Target, a putative transcriptional regulator from Neorhizobium: MATLRINIATASDIIADFEASRNPGKPTYSFATWQDLHAALTPNRVAILAAMKNRGGMTMREVSRLVKRDFRPVHADLAGLLKIGLLDRHEAGVIFPYTDVHIDISDISKAA

Starting binder, a nanobody: QVQLVESGGGSVQAGGSLRLSCAASGSTFIIFLMGWFRQAPGKEREGVAALVASSGSTYYANSVKGRFTVSLDNAKNTVYLQMNSLKPEDTALYYCAAVVIIRFGGDHGVFVEYWGQGTQVTVSA

Predicted structure:
């Protein structure tokens, strides 16, 4: 498993990076805008990702127990994270298949 | 997740041809861009070719223009690199990279970049 890089990048940014061979060579997850990142990565959802890293597949109820929150709101957070592709389905339930996550906002002036 | 699996590497004499394939599989996704990179021992990784899926626009390193052709089969989620007139300096580990779009309502979506494990190309004099 590897570290996931989360950043902000437009379609034009991504094309330009490929043209210039500026690819990082690691898994990268890019929101198009700050607003999308802010809406998706709530404190509760970030806490879920932080708890799930390095753990393999688990049931949604196991996640609820791990973060010590009620099942219904955790289930809603997990469904949201699955929908945007930050979590994957797994035979045992859900998985965050990374050892760590780095959020890179060095381009925040571009996003504002 | 999306998995990328390269194939088609091997050994060939100078002047020969090889066709690399990179198949993308996994959860629901839309391919935005796919490309090829290579790394020879002791050298930095360099971009070789790329294709933007929606426009069909292609990009090539100067060292491969006229000899290599990148193409995409959307139905199979597979990108190809046709390598002709191969030279010993084309010897490298060739990696596939793909950027996919995951949409979640309205105009909202994310770009996710994936990499394959690489396939070796060896060109003998």
């Amino acid at each position: 498993m590897a570290t996931l890089r989360i950043n902000i990048a437009t379609a034009s940014d991504i094309i330009a990076d490929f043209e210039a061979s500026r690819n990082p060579g690691k898994p990268t997850y890019s929101f198009a805008t700050w607003q999308d990142l802010h809406a998706a990565l709530t404190p509760n959802r970030v806490a879920i990702l932080a708890a799930m890293k390095n753990r393999g597949g688990m049931t949604m109820r196991e996640v609820s127990r791990l973060v010590k929150r009620d099942f219904r709101p955790v289930h809603a957070d997990l469904a949201g994270l699955l929908k945007i592709g930050l979590l994957d389905r797994h035979e045992a339930g859900v998985i965050f298949p990374y050892t760590d996550v780095h959020i890179d906002i060095s381009d925040i002036s571009k996003a504002a | 997740q999306v998995q990328l699996v390269e194939s088609g590497g091997g050994s060939v004499q100078a002047g020969g041809s090889l066709r690399l394939s990179c198949a993308a599989s996994g959860s629901t996704f839309i391919i935005f861009l796919m490309g090829w990179f290579r790394q020879a021992p002791g050298k930095e990784r360099e971009g070789v070719a790329a294709l933007v899926a929606s426009s069909g626009s292609t990009y090539y390193a100067n060292s491969v223009k006229g000899r290599f052709t990148v193409s995409l089969d959307n139905a199979k989620n597979t990108v190809y690199l046709q390598m002709n007139s191969l030279k010993p300096e084309d010897t490298a580990l060739y990696y596939c990279a793909a950027v996919v779009i995951i949409r979640f309502g309205g105009d909202h979506g994310v770009f996710v970049e994936y990499w394959g494990q690489g396939t070796q190309v060896t060109v003998s004099a």

The site has two sides. On one, a target helix presents the greasy side chains of Ile14, Ile15 and Phe18, then gives way to a loop running from Ser21 to Pro27. On the other, a strand from Thr28 to Phe31 lies near helical residues Asp36 and Ile84. The nanobody covers the first helix with its CDRs and framework, while CDR3 also pairs with the strand through backbone hydrogen bonds.

Every structure and outcome here is computed, and none has been confirmed by experiment. Each mutant carries substitutions in the binder and is compared with the template, the best design up to that point. Numbering is sequential along each chain and follows no antibody scheme.

## Mutant 1: L33Y, V99L, I102L

Leu33 in CDR1 rests against the target's Ile15 and Phe18. In CDR3, Val99 meets target Ile14 and Phe18, and Ile102 grazes the region around Ile84. This mutant's predicted affinity falls sharply, and the model cannot place the binder with confidence. Two larger side chains beside Phe18 may overcrowd it, though no single substitution can be blamed.

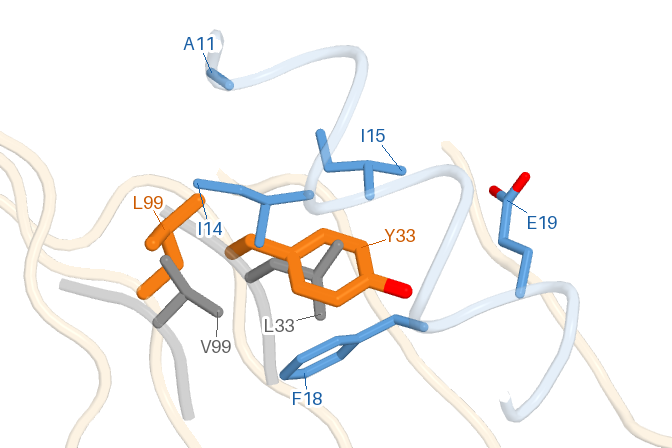
L33Y and V99L near target Ile14, Ile15 and Phe18, with old side chains gray, new ones orange and target residues blue. Each close-up shows one of several predicted models, with close polar atoms joined by dashes; the discussion ignores those that don't recur across predictions.

## Mutant 2: V52W, F104L

Val52 in CDR2 touches the target's Ile15, and Phe104 in CDR3 lies against its Lys83 and Ile84. Introduced together, the substitutions are a major setback for predicted binding. Trp52 reaches target Ile15 and Glu19, but the binder's Leu33 and Tyr59 lose Ile15, suggesting that the big ring displaces its neighbors. Leu104 shifts to target Phe31 and Asp36 while keeping Ile84.

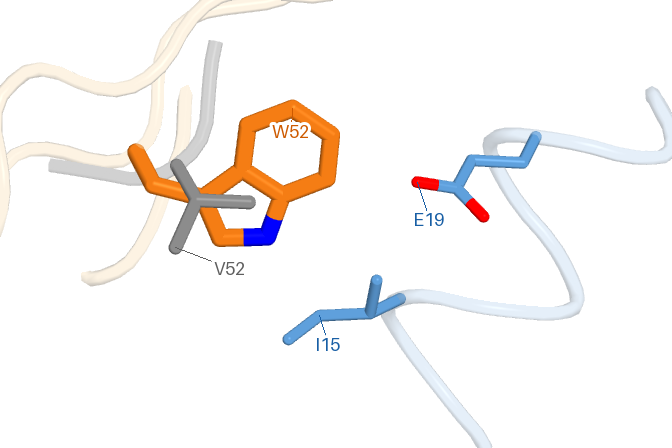
V52W beside target Ile15 and Glu19.

## Mutant 3: L33R, V110L

Leu33 covers target Ile15 and Phe18, while Val110 in CDR3 lies along the target strand from Tyr29 to Phe31. The computed verdict is strongly detrimental. Arg33 keeps only Phe18, and Leu110 loses Ser30. A charge on the hydrophobic helix face is a plausible cause, although the longer leucine may contribute.

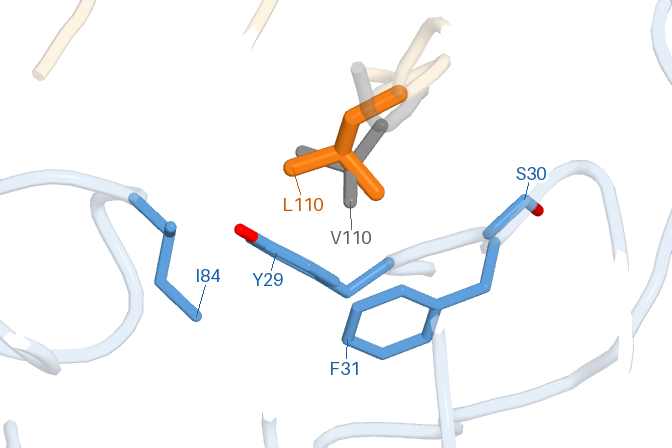
V110L beside target Tyr29, Ser30, Phe31 and Ile84.

## Mutant 4: G109M, E113K

Both positions are in CDR3. Gly109 skims the target's Ala32 and Asp36. Glu113 touches target Phe18 and Thr28, hydrogen-bonds to Asn23, and pairs its backbone with Thr28. The two substitutions improve predicted affinity, and this mutant becomes the template.

Lys113 keeps the backbone pairing and Phe18, and now hydrogen-bonds to target Ser21. Met109 makes little contact, but the binder's Ala50 and Phe104 pick up target Phe18 and Phe31, respectively. A positive charge may suit a helix bearing Asp17 and Glu19, though neither substitution is tested alone.

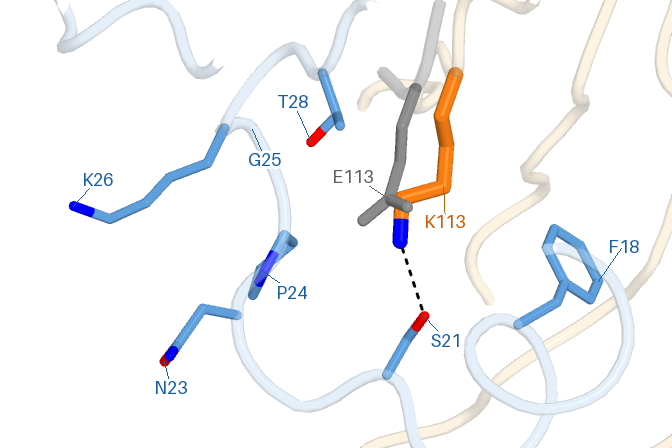
E113K among target Phe18, Ser21, Asn23 and Thr28.

## Mutant 5: F111E

Phe111 in CDR3 leans on the target's Ile14 and shares a backbone hydrogen bond with its Ser30. Modelled affinity shows a steep decline from the template, and no reliable binding pose emerges. The likely problem is a negative charge, which is costly to strip of water, where a ring used to shield Ile14.

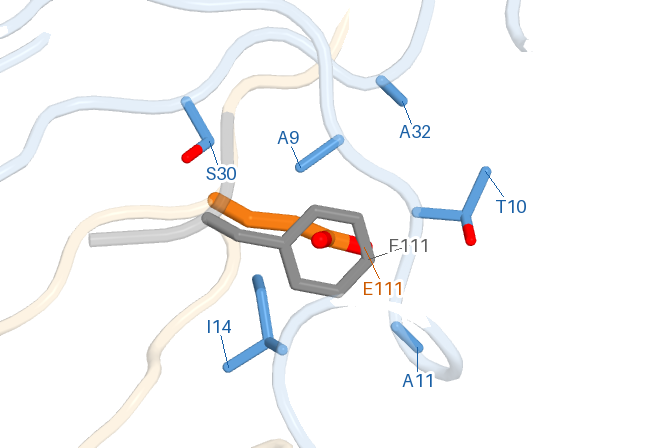
F111E near target Ala11, Ile14 and Ser30.

## Mutant 6: V110L, F111V, Y114S

Val110 sits against target Tyr29 and Phe31, Phe111 against Ile14, and Tyr114, at the end of CDR3, only brushes Tyr29. This mutant is expected to lose much of its affinity. Leu110 and Val111 preserve the old contacts, and Ser114 has no stable partner. However, the binder's Phe32 lets go of target Ile14, and Val52 of Ile15. Shrinking the ring at 111 may loosen the cluster around the helix.

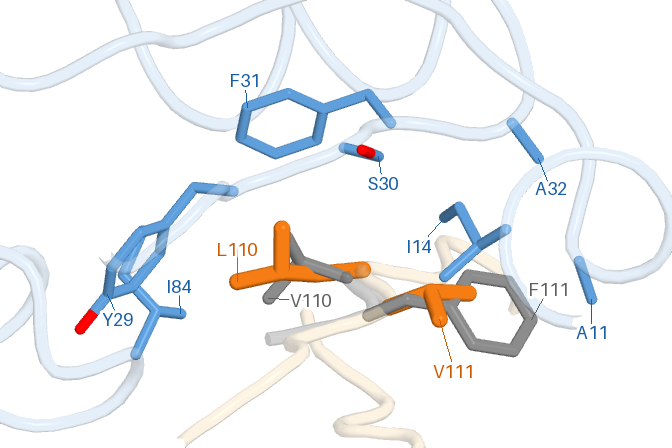
V110L and F111V near target Ile14, Tyr29, Ser30 and Phe31.

## Mutant 7: F104L, M109F, V110Y

In this template, Phe104 nestles among the target's Phe31, Asp36, Ala39, Ala40 and Ile84. Met109 is peripheral, and Val110 contacts target Tyr29 and Phe31. Predicted affinity decreases greatly. Leu104 retreats to target Lys83 and Ile84, Tyr110 extends to Ile84, and Phe109 finds Ala32. Tyrosine may be intruding on space that the ring at 104 filled well.

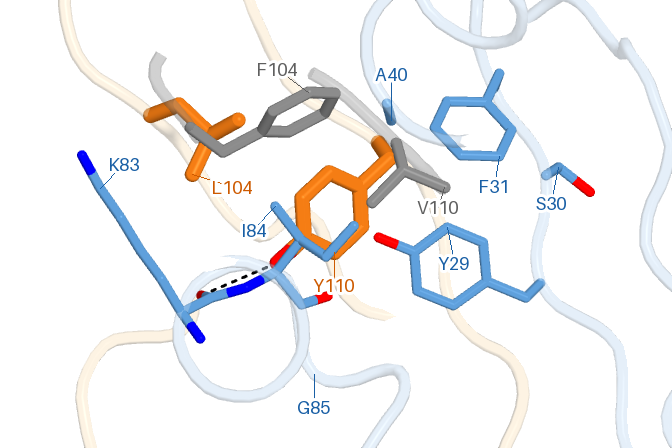
F104L and V110Y near target Tyr29, Phe31, Ala40 and Ile84.

## Mutant 8: F32N, H108S

The binder's Phe32, in CDR1, covers target Ala11, Ile14 and Ile15. His108 in CDR3 hydrogen-bonds to target Asp36 and rests against it and Ala39. Together, the substitutions are a severe setback for modelled binding. Asn32 makes no lasting contact, while Ser108 keeps the hydrogen bond without the packing. Both probably give up useful buried surface.

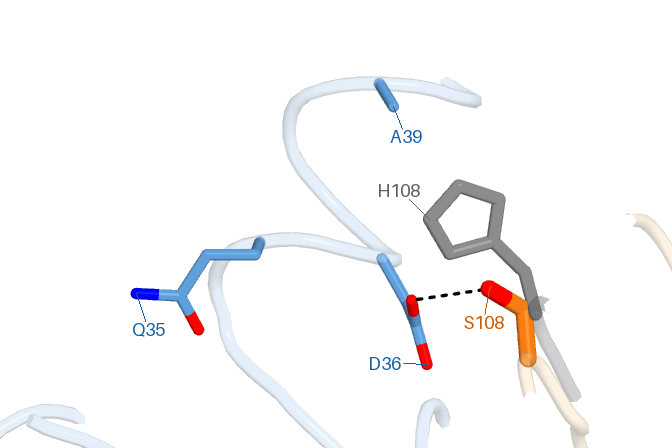
H108S beside target Gln35, Asp36 and Ala39.

## Mutant 9: V112M

Val112 in CDR3 sits against the target's Tyr29. The prediction for this substitution comes back detrimental. Met112 reaches further, adding target Leu4 and Thr28, but the binder's Phe104 and His108 both lose target Ala39. A longer side chain may nudge CDR3 out of place, so extra contacts need not mean a better fit.

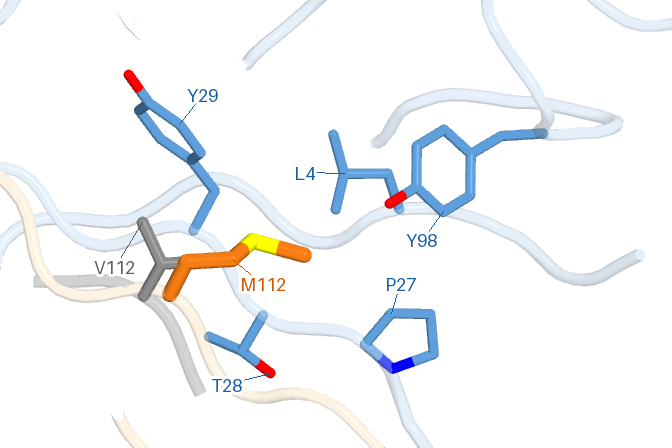
V112M near target Leu4, Thr28 and Tyr29.

## Mutant 10: H108Y

His108 lies beside the target's Ala39 and hydrogen-bonds to its Asp36. The substitution weakens predicted affinity. Tyr108 touches target Phe31, Asp36 and Ile84 but lacks the hydrogen bond, and the binder's Phe104 loses Phe31 and Ala39. The larger ring seems to compete with Phe104 for the same patch.

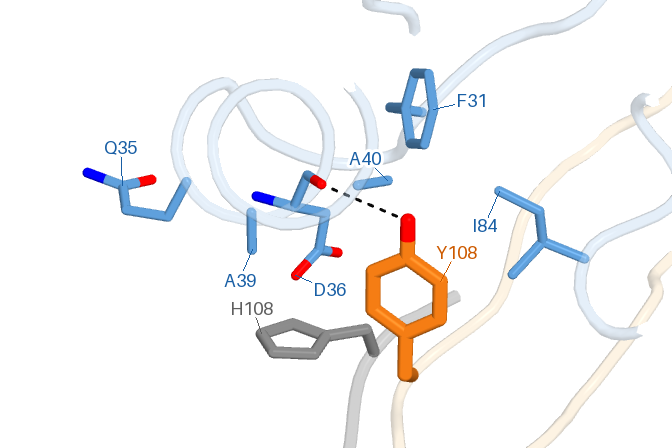
H108Y among target Phe31, Asp36, Ala39 and Ile84.

## Mutant 11: H108Y, Y114M

Here the change to His108, the partner of target Asp36, is combined with one to Tyr114, which grazes target Tyr29. Computed affinity declines from the template. Tyr108 touches only Asp36, again without the hydrogen bond, and Met114 finds no consistent partner. The binder's Phe104 loses target Phe31, Ala39 and Ala40, further suggesting that tyrosine at 108 disturbs it.

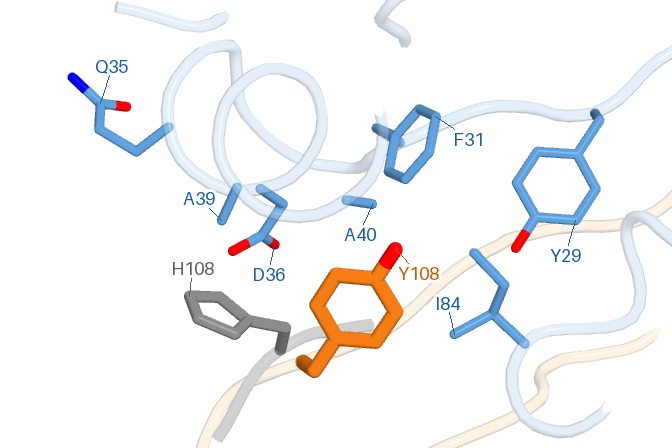
H108Y near target Phe31, Asp36, Ala39 and Ala40.

## Mutant 12: Y114I

Tyr114 sits at the rim of the interface, in glancing contact with the target's Tyr29. This mutant is predicted to gain affinity and becomes the template. Ile114 only brushes target Pro27, while the binder's Leu33 picks up target Ile14. These contacts hardly explain the gain. Isoleucine's preference for extended backbone might steady the neighboring strand pairing.

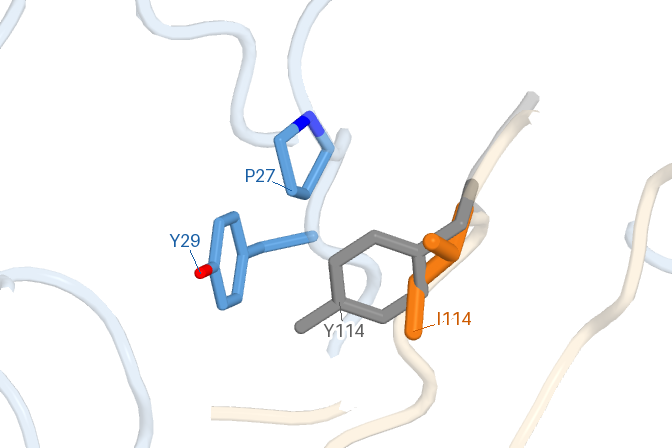
Y114I near target Pro27 and Tyr29.

## Mutant 13: L33I, F111H

Leu33 now spans the target's Ile14, Ile15 and Phe18, and Phe111 contacts its Ile14 and Ser30. Predicted affinity is about maintained, and the template stays. Ile33 holds only Phe18, while His111 keeps Ile14 and the backbone bond to Ser30. A hydrophobic residue at 33 and a flat ring at 111 appear to preserve enough of the fit.

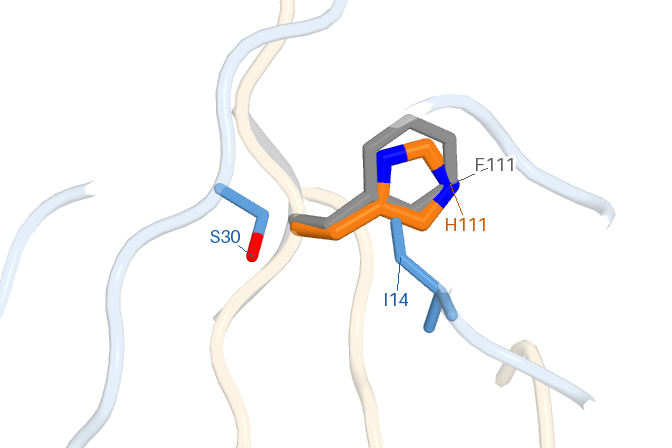
F111H beside target Ile14 and Ser30.

## Mutant 14: L33R, H108P

Leu33 sits on the target's hydrophobic helix face, and His108 hydrogen-bonds to its Asp36. In this binder, the pair is a large setback for predicted binding. Arg33 loses target Ile14, and the binder's Phe32 loses both Ala11 and Ile14. Pro108 still touches Asp36 but cannot donate a hydrogen bond. Either the new charge or the missing bond could be costly.

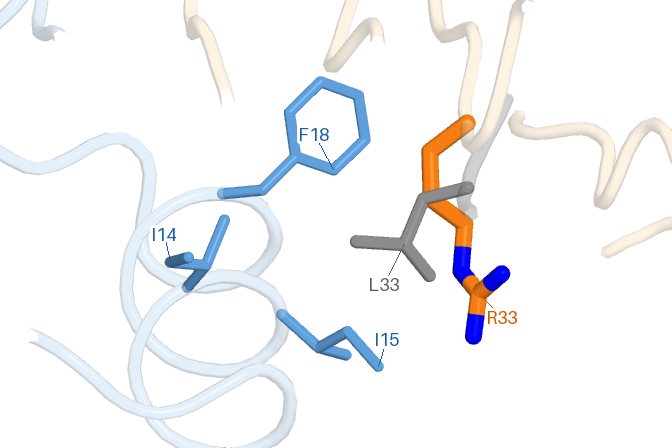
L33R against target Ile14, Ile15 and Phe18.

## Mutant 15: M34E, V112F

Met34 in CDR1 has only marginal contact with the target's Phe18, and Val112 lies against its Tyr29. The modelled verdict is heavily detrimental. Glu34 stays marginal and Phe112 adds target Thr28, while the binder's Lys113 and Trp115 lose target Ser21. Bulk at 112 may again shift CDR3. Position 34 also typically faces the nanobody's core, where a charge would be unwelcome.

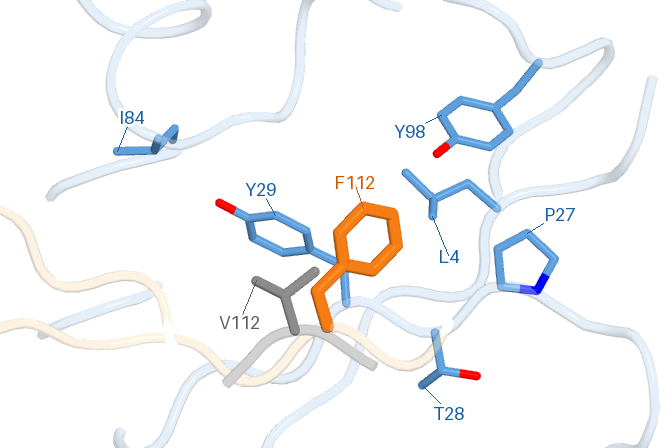
V112F near target Pro27, Thr28 and Tyr29.

## Mutant 16: V110A

Val110 bridges the target's Tyr29 and Phe31. Trimming it to alanine weakens computed affinity. Ala110 keeps Phe31 but no longer reaches Tyr29. Since the mutants with leucine or tyrosine here also fare poorly, albeit alongside other substitutions, valine may be about the right size.

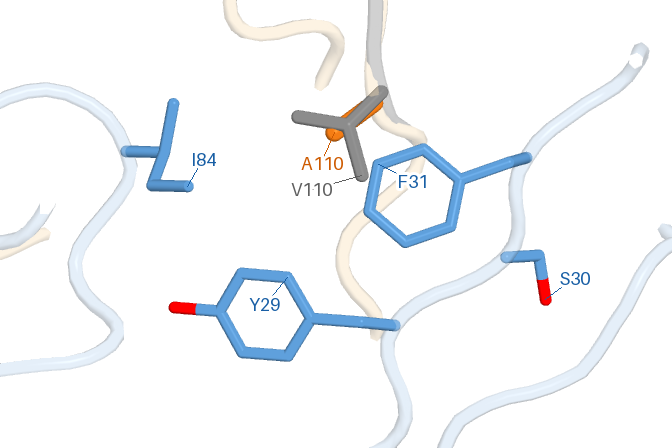
V110A beside target Tyr29 and Phe31.

## Mutant 17: A50W, V52I, R103P

In CDR2, Ala50 touches the target's Phe18 and Val52 skims its Ile15. Arg103 in CDR3 makes slight contact with target Lys83. Predicted affinity improves over the template, and this mutant takes its place.

Trp50 lies against both Phe18 and Glu19, while Ile52 and Pro103 remain peripheral. The binder's Gln1 also gains target Gly85 and Asp88. Tryptophan plausibly fills spare room over the helix, and proline removes a positive charge near Lys83, but their shares of the gain cannot be separated.

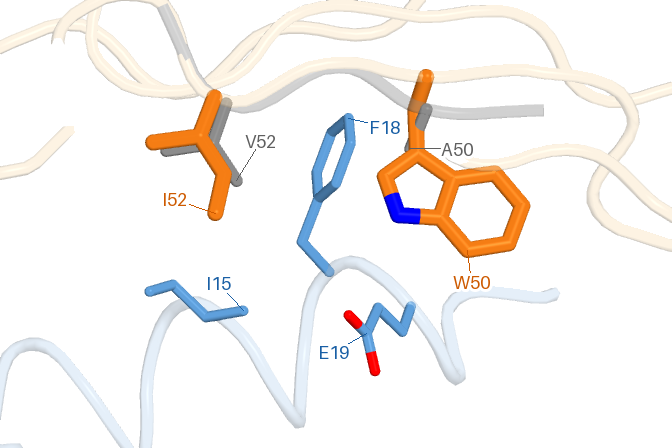
A50W and V52I near target Ile15, Phe18 and Glu19.

## Mutant 18: L33M, H108G, K113R

Leu33 covers target Ile14, Ile15 and Phe18, and His108 engages Asp36 and Ala39. Lys113 now forms a salt bridge with target Asp17, alongside its bonds to Ser21 and Thr28. This mutant is expected to lose affinity, so the template stays. Met33 misses Ile14, and Gly108 scarcely reaches Asp36. Arg113 trades the salt bridge and the Ser21 bond for hydrogen bonds to the backbone of Asp17 and Arg22. Any of these losses could matter.

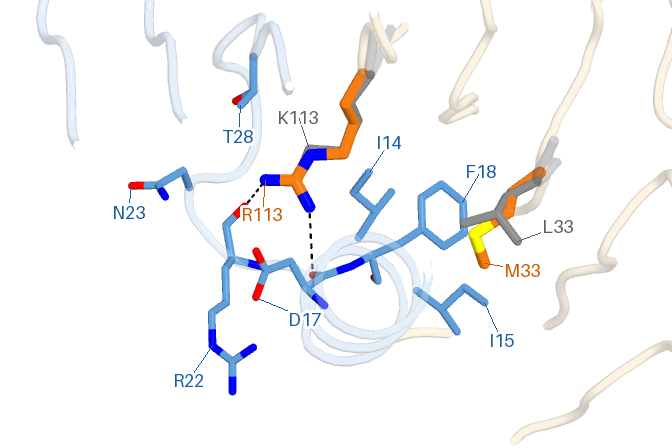
K113R and L33M near target Ile14, Asp17, Phe18 and Arg22.

## What this target wants

The best design overall is mutant 17, which carries A50W, V52I, R103P, G109M, E113K and Y114I. It is predicted to bind far better than the starting nanobody, with a confidently modelled interface.

Final binder: QVQLVESGGGSVQAGGSLRLSCAASGSTFIIFLMGWFRQAPGKEREGVAWLIASSGSTYYANSVKGRFTVSLDNAKNTVYLQMNSLKPEDTALYYCAAVVIIPFGGDHMVFVKIWGQGTQVTVSA

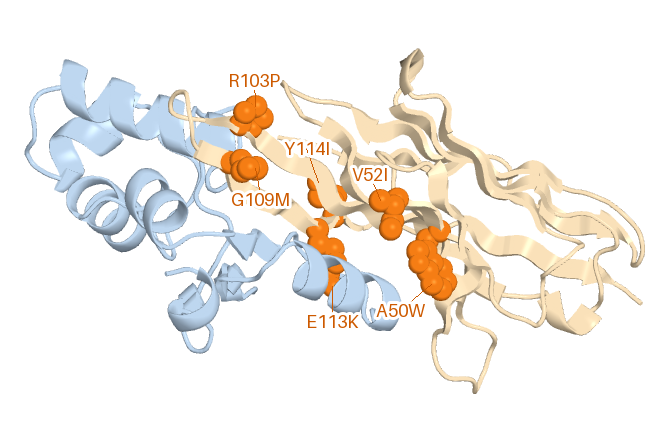
The final complex, with the target pale blue, the binder pale orange and side chains that differ from the start as orange spheres.

The predictions favor a close hydrophobic cover over the target's Ile14, Ile15 and Phe18, supplied by the binder's Phe32, Leu33, Phe37, Trp50, Val99 and Phe111. Isoleucine at 33 and histidine at 111 are tolerated together. Along the target strand, they favor compact valines at binder positions 110 and 112, with backbone pairing from 111 and 113, and isoleucine over tyrosine at 114.

On the far side, the preferred arrangement has the binder's Phe104 against target Phe31, Ala39, Ala40 and Ile84, with His108 hydrogen-bonding to Asp36. Lys113 supplies a positive charge for target Asp17, while framework residues Arg45, Tyr95 and Trp115 hold the loop around target Pro24.

The predictions argue against a negative charge at 111, a longer side chain at 112, tyrosine at 108 and alanine at 110. With less certainty, because they appear only in combinations, arginine at 33, asparagine at 32, tryptophan at 52 and leucine at 104 are also best avoided.